# Mutating a minibinder against a spore coat protein U domain

The target was a spore coat protein U domain-containing protein from Micrococcales.

Target sequence: MIMMVPTSATAATTSLSGTVNCTGTRTVYNTVRTMAEPSRTDLFLTKAAGGARSGYSMYIGVYIVANGNYHRAYFASANRYGTLQSGNNYVVNTRFRMTAQMAQASRGTCSNSWGGTLTF

Starting binder sequence: MSLLSEREMRKVGKLFTFVIKTAYEEDDEELLEAAYEQVMEIYKERKKYSESQRKILEELIKFYEKVKKEMRKRR

The predicted pose of the binder on its target:
């Protein structure tokens, strides 16, 4: 089982991290967060999961609890800013779970953790 | 990248303020410079933004400069 270590469940801006599997399948983390402001949910990715053969590209996103809608952004590498969902005016108090996956599966050694700073 | 709304720019300001503070607290020059690089990518399109939005970006740049100076004193 892959776990995300939450630093704050309700903060508008928070540090977070998580683990993914090396097979590249999507992880949907159990921690439920509540959007503090309507508009975009953004991430600055500080550490990316990956490996020498698969690279360090990731898809990271949000899963909307109420309707199961899923939104994601592509990160070519760590130290990048990206918008996980945009143009969707989710209201204050929309509940969501983070998602993450390696963009390509690793057949060998895989660094399976990622981390960043989220605004929501 | 699409232009940010007024509200979105305020969120971006909060995000980068948090990241720059984290870089200072962790003494992480690489993170500090990475955050600045991303702020500058937004800032290069500044003429497309309102005065209030540009002010948010300029305050982030000033904060970066202050933090960078303080981190250099640790050396």
């Amino acid at each position: 089982m892959i776990m995300m270590v939450p630093t704050s469940a309700t903060a508008a801006t928070t540090s977070l991290s998580g683990t993914v599997n090396c097979t590249g399948t999507r992880t949907v983390y159990n921690t439920v967060r509540t959007m503090a402001e309507p508009s975009r949910t953004d991430l600055f990715l500080t550490k990316a999961a990956g490996g020498a053969r698969s690279g360090y590209s990731m898809y990271i996103g949000v899963y909307i609890v109420a309707n199961g809608n899923y939104h994601r952004a592509y990160f070519a590498s760590a130290n990048r800013y990206g918008t996980l969902q945009s143009g969707n005016n989710y209201v204050v108090n929309t509940r969501f779970r983070m998602t993450a996956q390696m963009a390509q599966a690793s057949r060998g050694t895989c660094s399976n953790s990622w981390g960043g700073t989220l605004t929501f | 990248m699409s232009l940010l709304s007024e509200r979105e720019m305020r969120k971006v300001g909060k995000l980068f303020t948090f990241v720059i503070k984290t870089a200072y607290e962790e003494d992480d020059e690489e993170l500090l410079e990475a955050a600045y690089e991303q702020v500058m990518e937004i800032y290069k399109e500044r003429k497309k933004y309102s005065e209030s939005q540009r002010k948010i970006l300029e305050e982030l740049i000033k904060f970066y400069e202050k933090v960078k100076k303080e981190m250099r004193k640790r050396r």

Every structure and binding outcome here was computed, and none was measured experimentally.

## 1. F18A

F18, in the binder's first helix, rested against target T13, T14 and T117. Modeling suggested that the binder retained its affinity upon F18A. The mutant could not be placed reliably, however, leaving it uncertain whether the ring was dispensable. The starting design remained the running best.

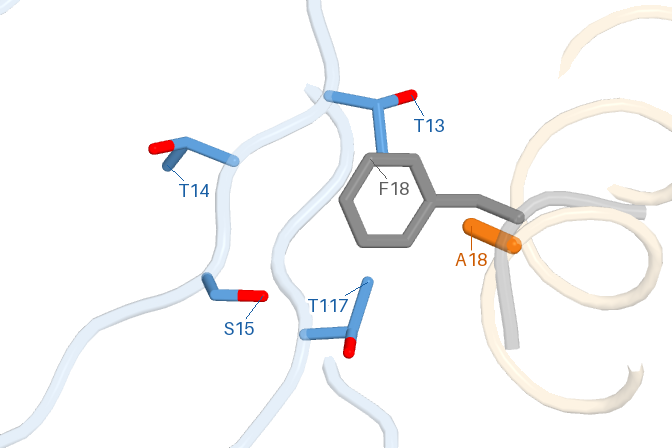
F18A beside target T13, T14, S15 and T117, with the old side chain gray, the new one orange and target residues blue. In every panel, a dashed line is a polar contact in that particular model; the text follows the consensus of the predictions, so the two can differ.

## 2. K14R+Q38N

Binder K14, in helix 1, formed a salt bridge with target E37. In helix 2, Q38 touched target F44 and Y81 and hydrogen-bonded to the Y81 backbone. K14R+Q38N gave a better predicted binder, which became the running best.

R14 kept the bridge, while N38 kept the glutamine's contacts and added a hydrogen bond to the backbone of target N79. The shorter amide may have suited that strand better, although neither mutation was tested alone.

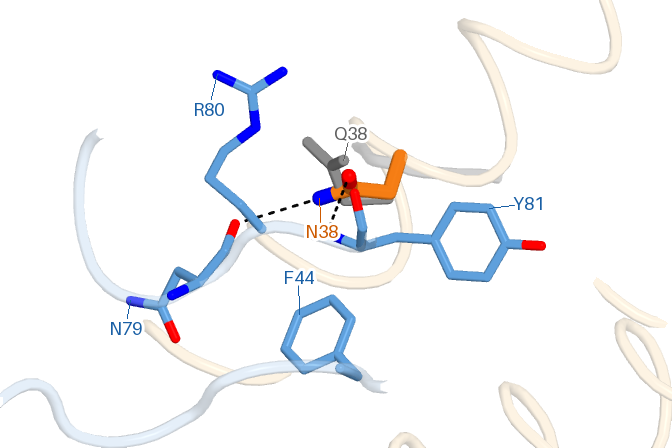
Q38N beside target F44, N79, R80 and Y81.

## 3. F16Y

Binder F16, in helix 1, lay against the target's aromatic F44 and Y81. The predicted outcome of F16Y was a large loss of binding, and F16 stayed. No dependable complex emerged, but burying a hydroxyl without a hydrogen-bond partner could explain the penalty.

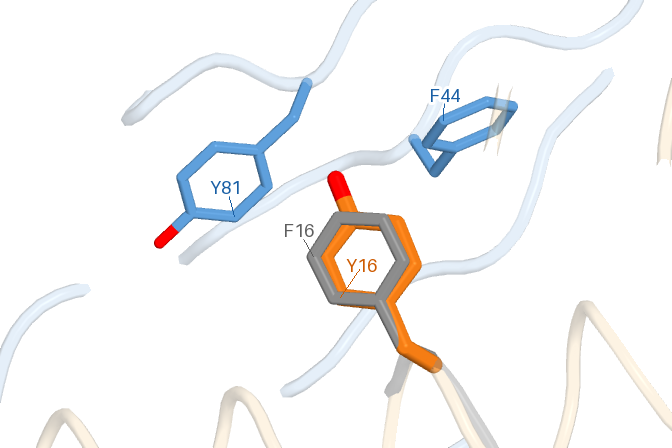
F16Y overlaid on the earlier design's pose, with target F44 and Y81.

## 4. K11R

Binder K11, in helix 1, contacted target E37, T119 and F120 and hydrogen-bonded to the R40 backbone. The complex bearing K11R was predicted to be about as tight as the running best, so lysine stayed.

Arginine formed salt bridges with target E37 and D42, and binder E8 gained one with target R40. These gains were perhaps offset because R11 approached the like-charged R40 and binder L31 lost contact with target F44.

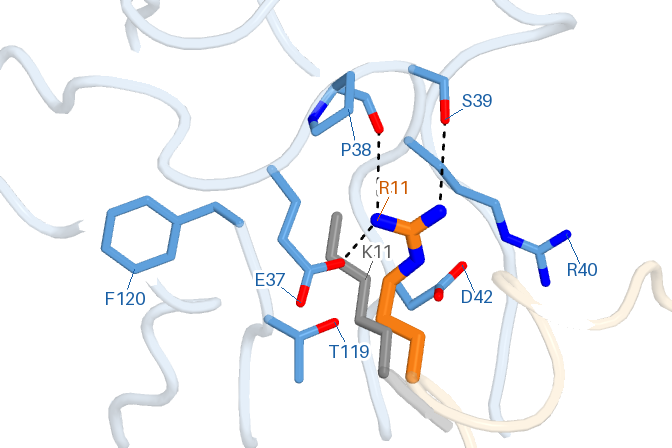
K11R amid target E37, R40, D42, T119 and F120.

## 5. E41D

Binder E41, in helix 2, formed a salt bridge with target R80. For the E41D mutant, the modeled interface bound no differently, and the running best stood. The shorter aspartate held no lasting contact, suggesting that the bridge contributed little.

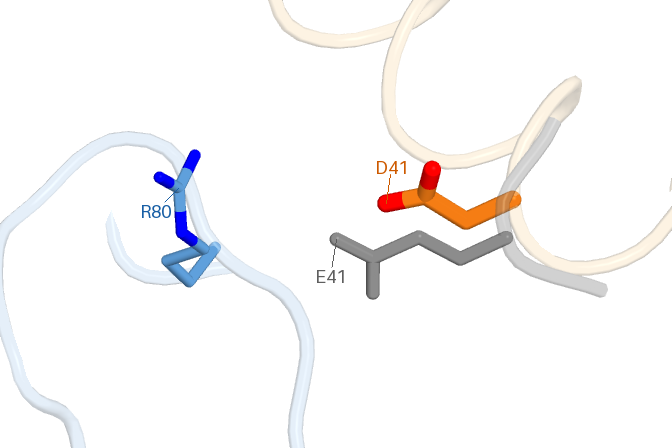
E41D with target R80.

## 6. V19L

Binder V19, in helix 1, nestled against target F44 and T117. Modeling suggested that V19L cost the binder affinity, so it was dropped. Leucine kept F44 but lost T117, probably fitting that space less well than compact valine.

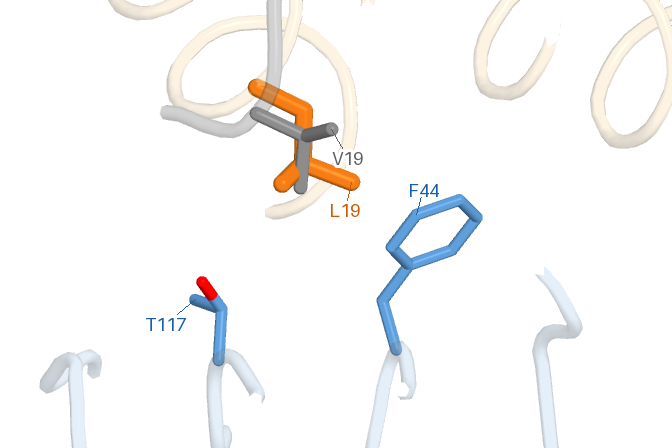
V19L with target F44 and T117.

## 7. A35G

Binder A35, in helix 2, only grazed target F44. A35G gave a poorer predicted binder than the running best and was discarded. Its placement was uncertain, but glycine's flexibility may have destabilized the helix.

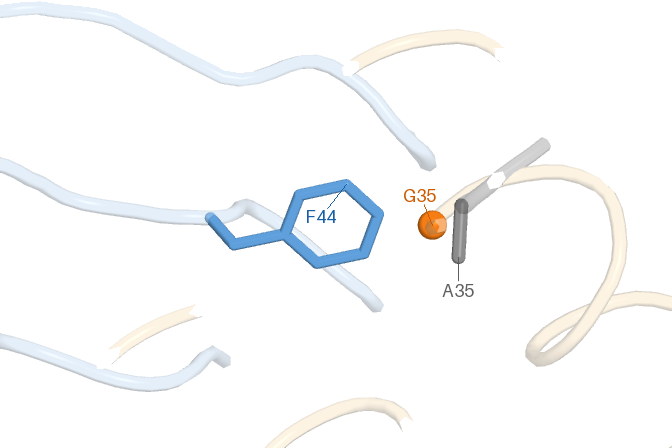
A35G near target F44.

## 8. L15F

Binder L15, in helix 1, sat among target F44, Y81, T117 and T119. The computed outcome of L15F was a steep loss of binding, so leucine stayed. No convincing bound arrangement was found, plausibly because the rigid ring overfilled a space suited to leucine.

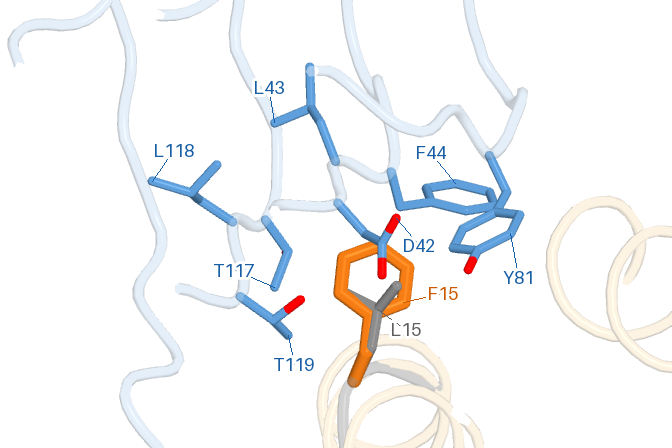
L15F overlaid on the earlier design's pose, with target D42, F44, Y81, T117 and T119.

## 9. R14E

Binder R14 paired with target E37, and this mutation reversed its charge. The R14E complex was predicted to be about as tight as the running best, which kept arginine.

Glutamate lost the bridge and merely brushed target A11 and T13. Binder F18 gained contact with target T14, while binder N38 stopped packing against target Y81. The salt bridge appeared to be optional.

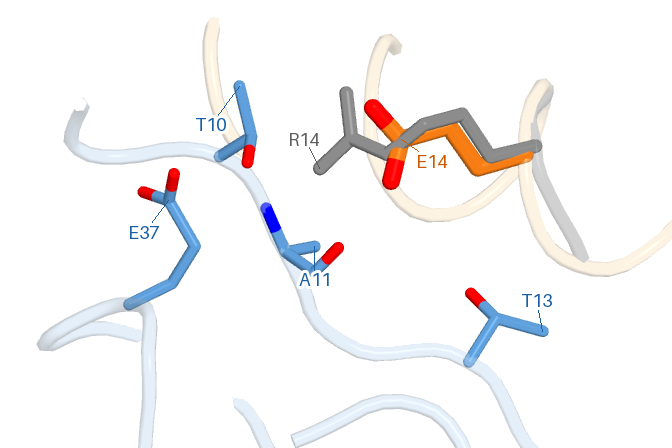
R14E with target T10, A11, T13 and E37.

## 10. N38L

Binder N38 touched target F44 and Y81 and hydrogen-bonded to the backbones of N79 and Y81. For the N38L mutant, the modeled interface bound far worse, and asparagine stayed. No trustworthy structure resulted. Leucine is similar in size but its side chain cannot hydrogen-bond, so those backbone bonds probably mattered.

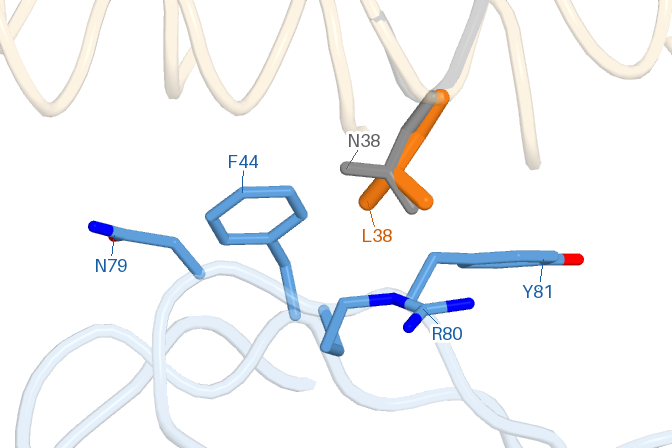
N38L overlaid on the earlier design's pose, with target F44, N79, R80 and Y81.

## 11. K11Y

Binder K11 still contacted target E37, T119, F120 and the R40 backbone. Modeling suggested that the binder lost affinity upon K11Y, which was set aside.

Tyrosine touched target A11, E37 and T119 without the backbone hydrogen bond. Binder R7 lost target P38, although binder F18 gained target T14. Since arginine had been tolerated, a flexible, positive side chain likely suited this spot near the target's acidic E37 and D42.

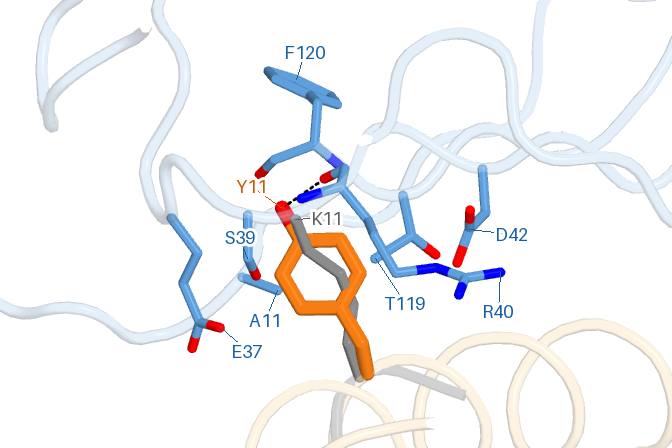
K11Y amid target A11, E37, R40, D42 and T119.

## 12. E30D

Binder E30, in helix 2, made glancing contact with target N79. E30D was predicted to be on par with the running best and was not adopted. Aspartate found no steady partner, consistent with a peripheral position.

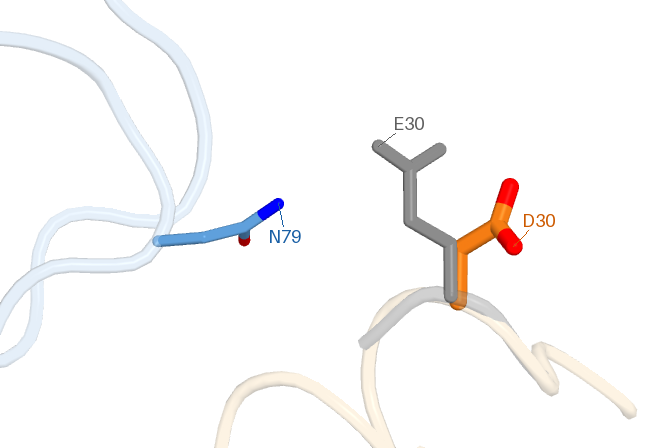
E30D near target N79.

## 13. E8D

Binder E8, in helix 1, hydrogen-bonded to target S39 and leaned on R40. The predicted outcome of E8D was a gain in binding, making this the running best. Aspartate kept both contacts and added a salt bridge with R40, perhaps because the shorter side chain positioned its charge better.

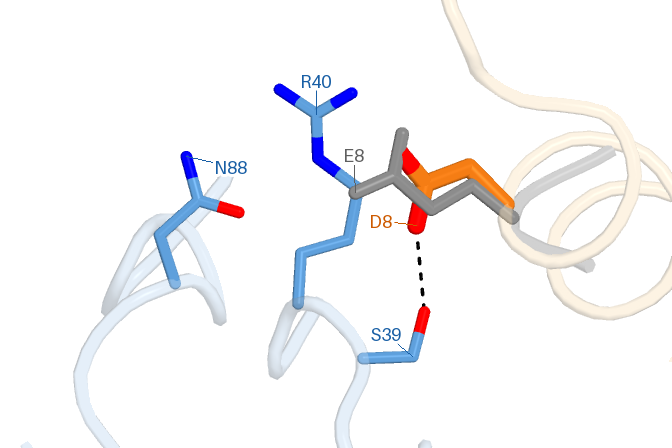
E8D with target S39, R40 and N88.

## 14. V19F

Binder V19 lay against target F44 and T117. The complex bearing V19F was predicted to be far looser than the running best, so valine stayed. The mutant had no reliable placement. Together with V19L, this suggested a penalty that grew with side-chain bulk.

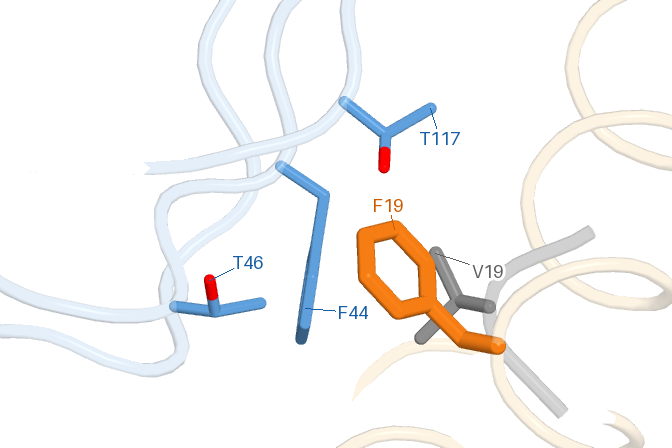
V19F with target F44, T46 and T117.

## 15. V12A

Binder V12, in helix 1, pressed against target Y81. For the V12A mutant, the modeled interface bound better, and it became the running best.

Alanine scarcely reached Y81, but binder I42 now packed against that ring. Target S39 also exchanged its hydrogen bond with binder D8 for one with binder K11. Removing bulk may have let the helices settle more favorably around Y81.

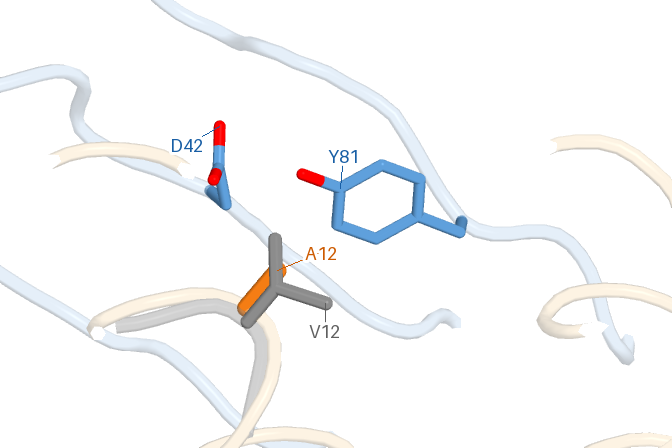
V12A with target D42 and Y81.

## 16. E45D

Binder E45, in helix 2, had no persistent target contact. Modeling suggested that affinity held steady upon E45D, and the running best stood. Aspartate also made no lasting contact, which probably explained the indifference.

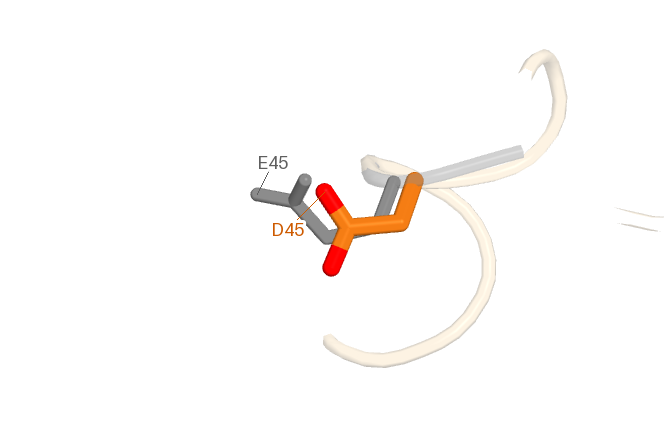
E45D, with no target residue near enough to draw.

## 17. L4P

L4, in the binder's N-terminal loop, rested on target R40. L4P gave a better predicted binder and was carried forward.

Proline only skimmed R40, but binder S2 gained a backbone hydrogen bond to it, while binder R7 lost its bond to the target P38 backbone. Proline's restricted geometry may have held the loop in a useful shape.

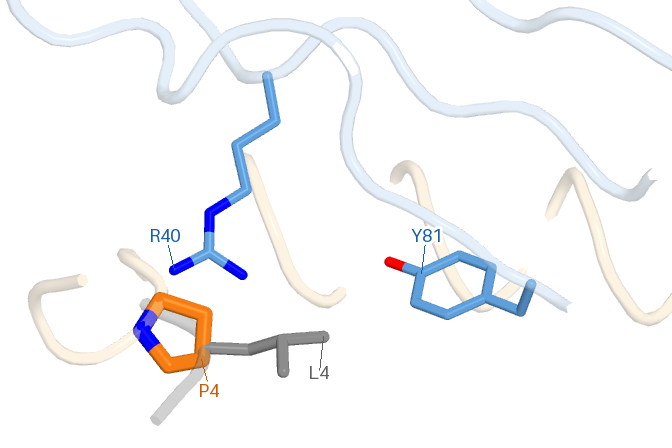
L4P with target R40 and Y81.

## 18. L3W

Binder L3, in the same loop, lightly touched target R40. The predicted outcome of L3W was a loss of binding, so leucine stayed. Tryptophan made no stable contact, and so small a change in contacts did not explain the loss.

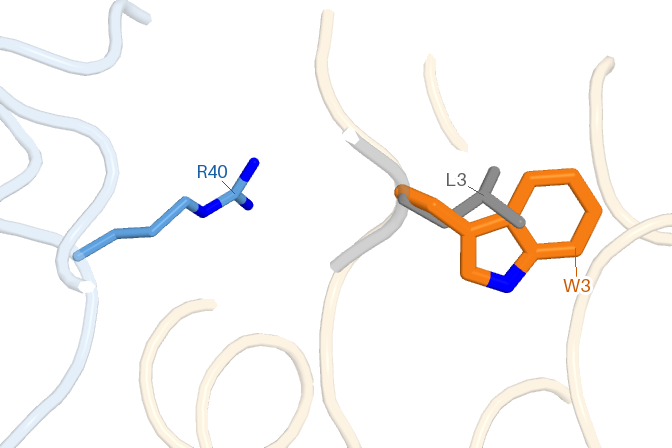
L3W near target R40.

## What the target wanted from a binder

The overall best design carried L4P+E8D+V12A+K14R+Q38N. It had a confidently modeled interface and was predicted to bind far better than the starting design.

Final binder sequence: MSLPSERDMRKAGRLFTFVIKTAYEEDDEELLEAAYENVMEIYKERKKYSESQRKILEELIKFYEKVKKEMRKRR

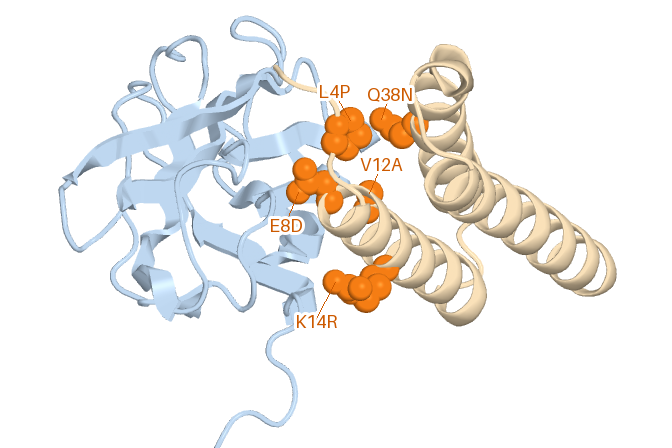
The final complex, with the target pale blue, the binder pale orange and side chains that differ from the start as orange spheres.

The predictions favored a closely fitted hydrophobic patch over target F44, Y81, T117 and T119, built from binder L15, F16 and V19, with a small alanine at position 12. Around it, they favored polar groups of suitable reach: binder N38 bonding to the target backbone at N79 and Y81, binder D8 pairing with target R40, and lysine or arginine at position 11 near target E37. Proline suited position 4 of the binder's loop.

They disfavored extra bulk at binder positions 15 and 19, a hydroxyl on F16, leucine at 38, tyrosine at 11, glycine at 35 and tryptophan at 3. By contrast, the salt bridge from either position 14 or 41 could be lost, or the acid at 30 or 45 shortened, with little predicted effect on binding.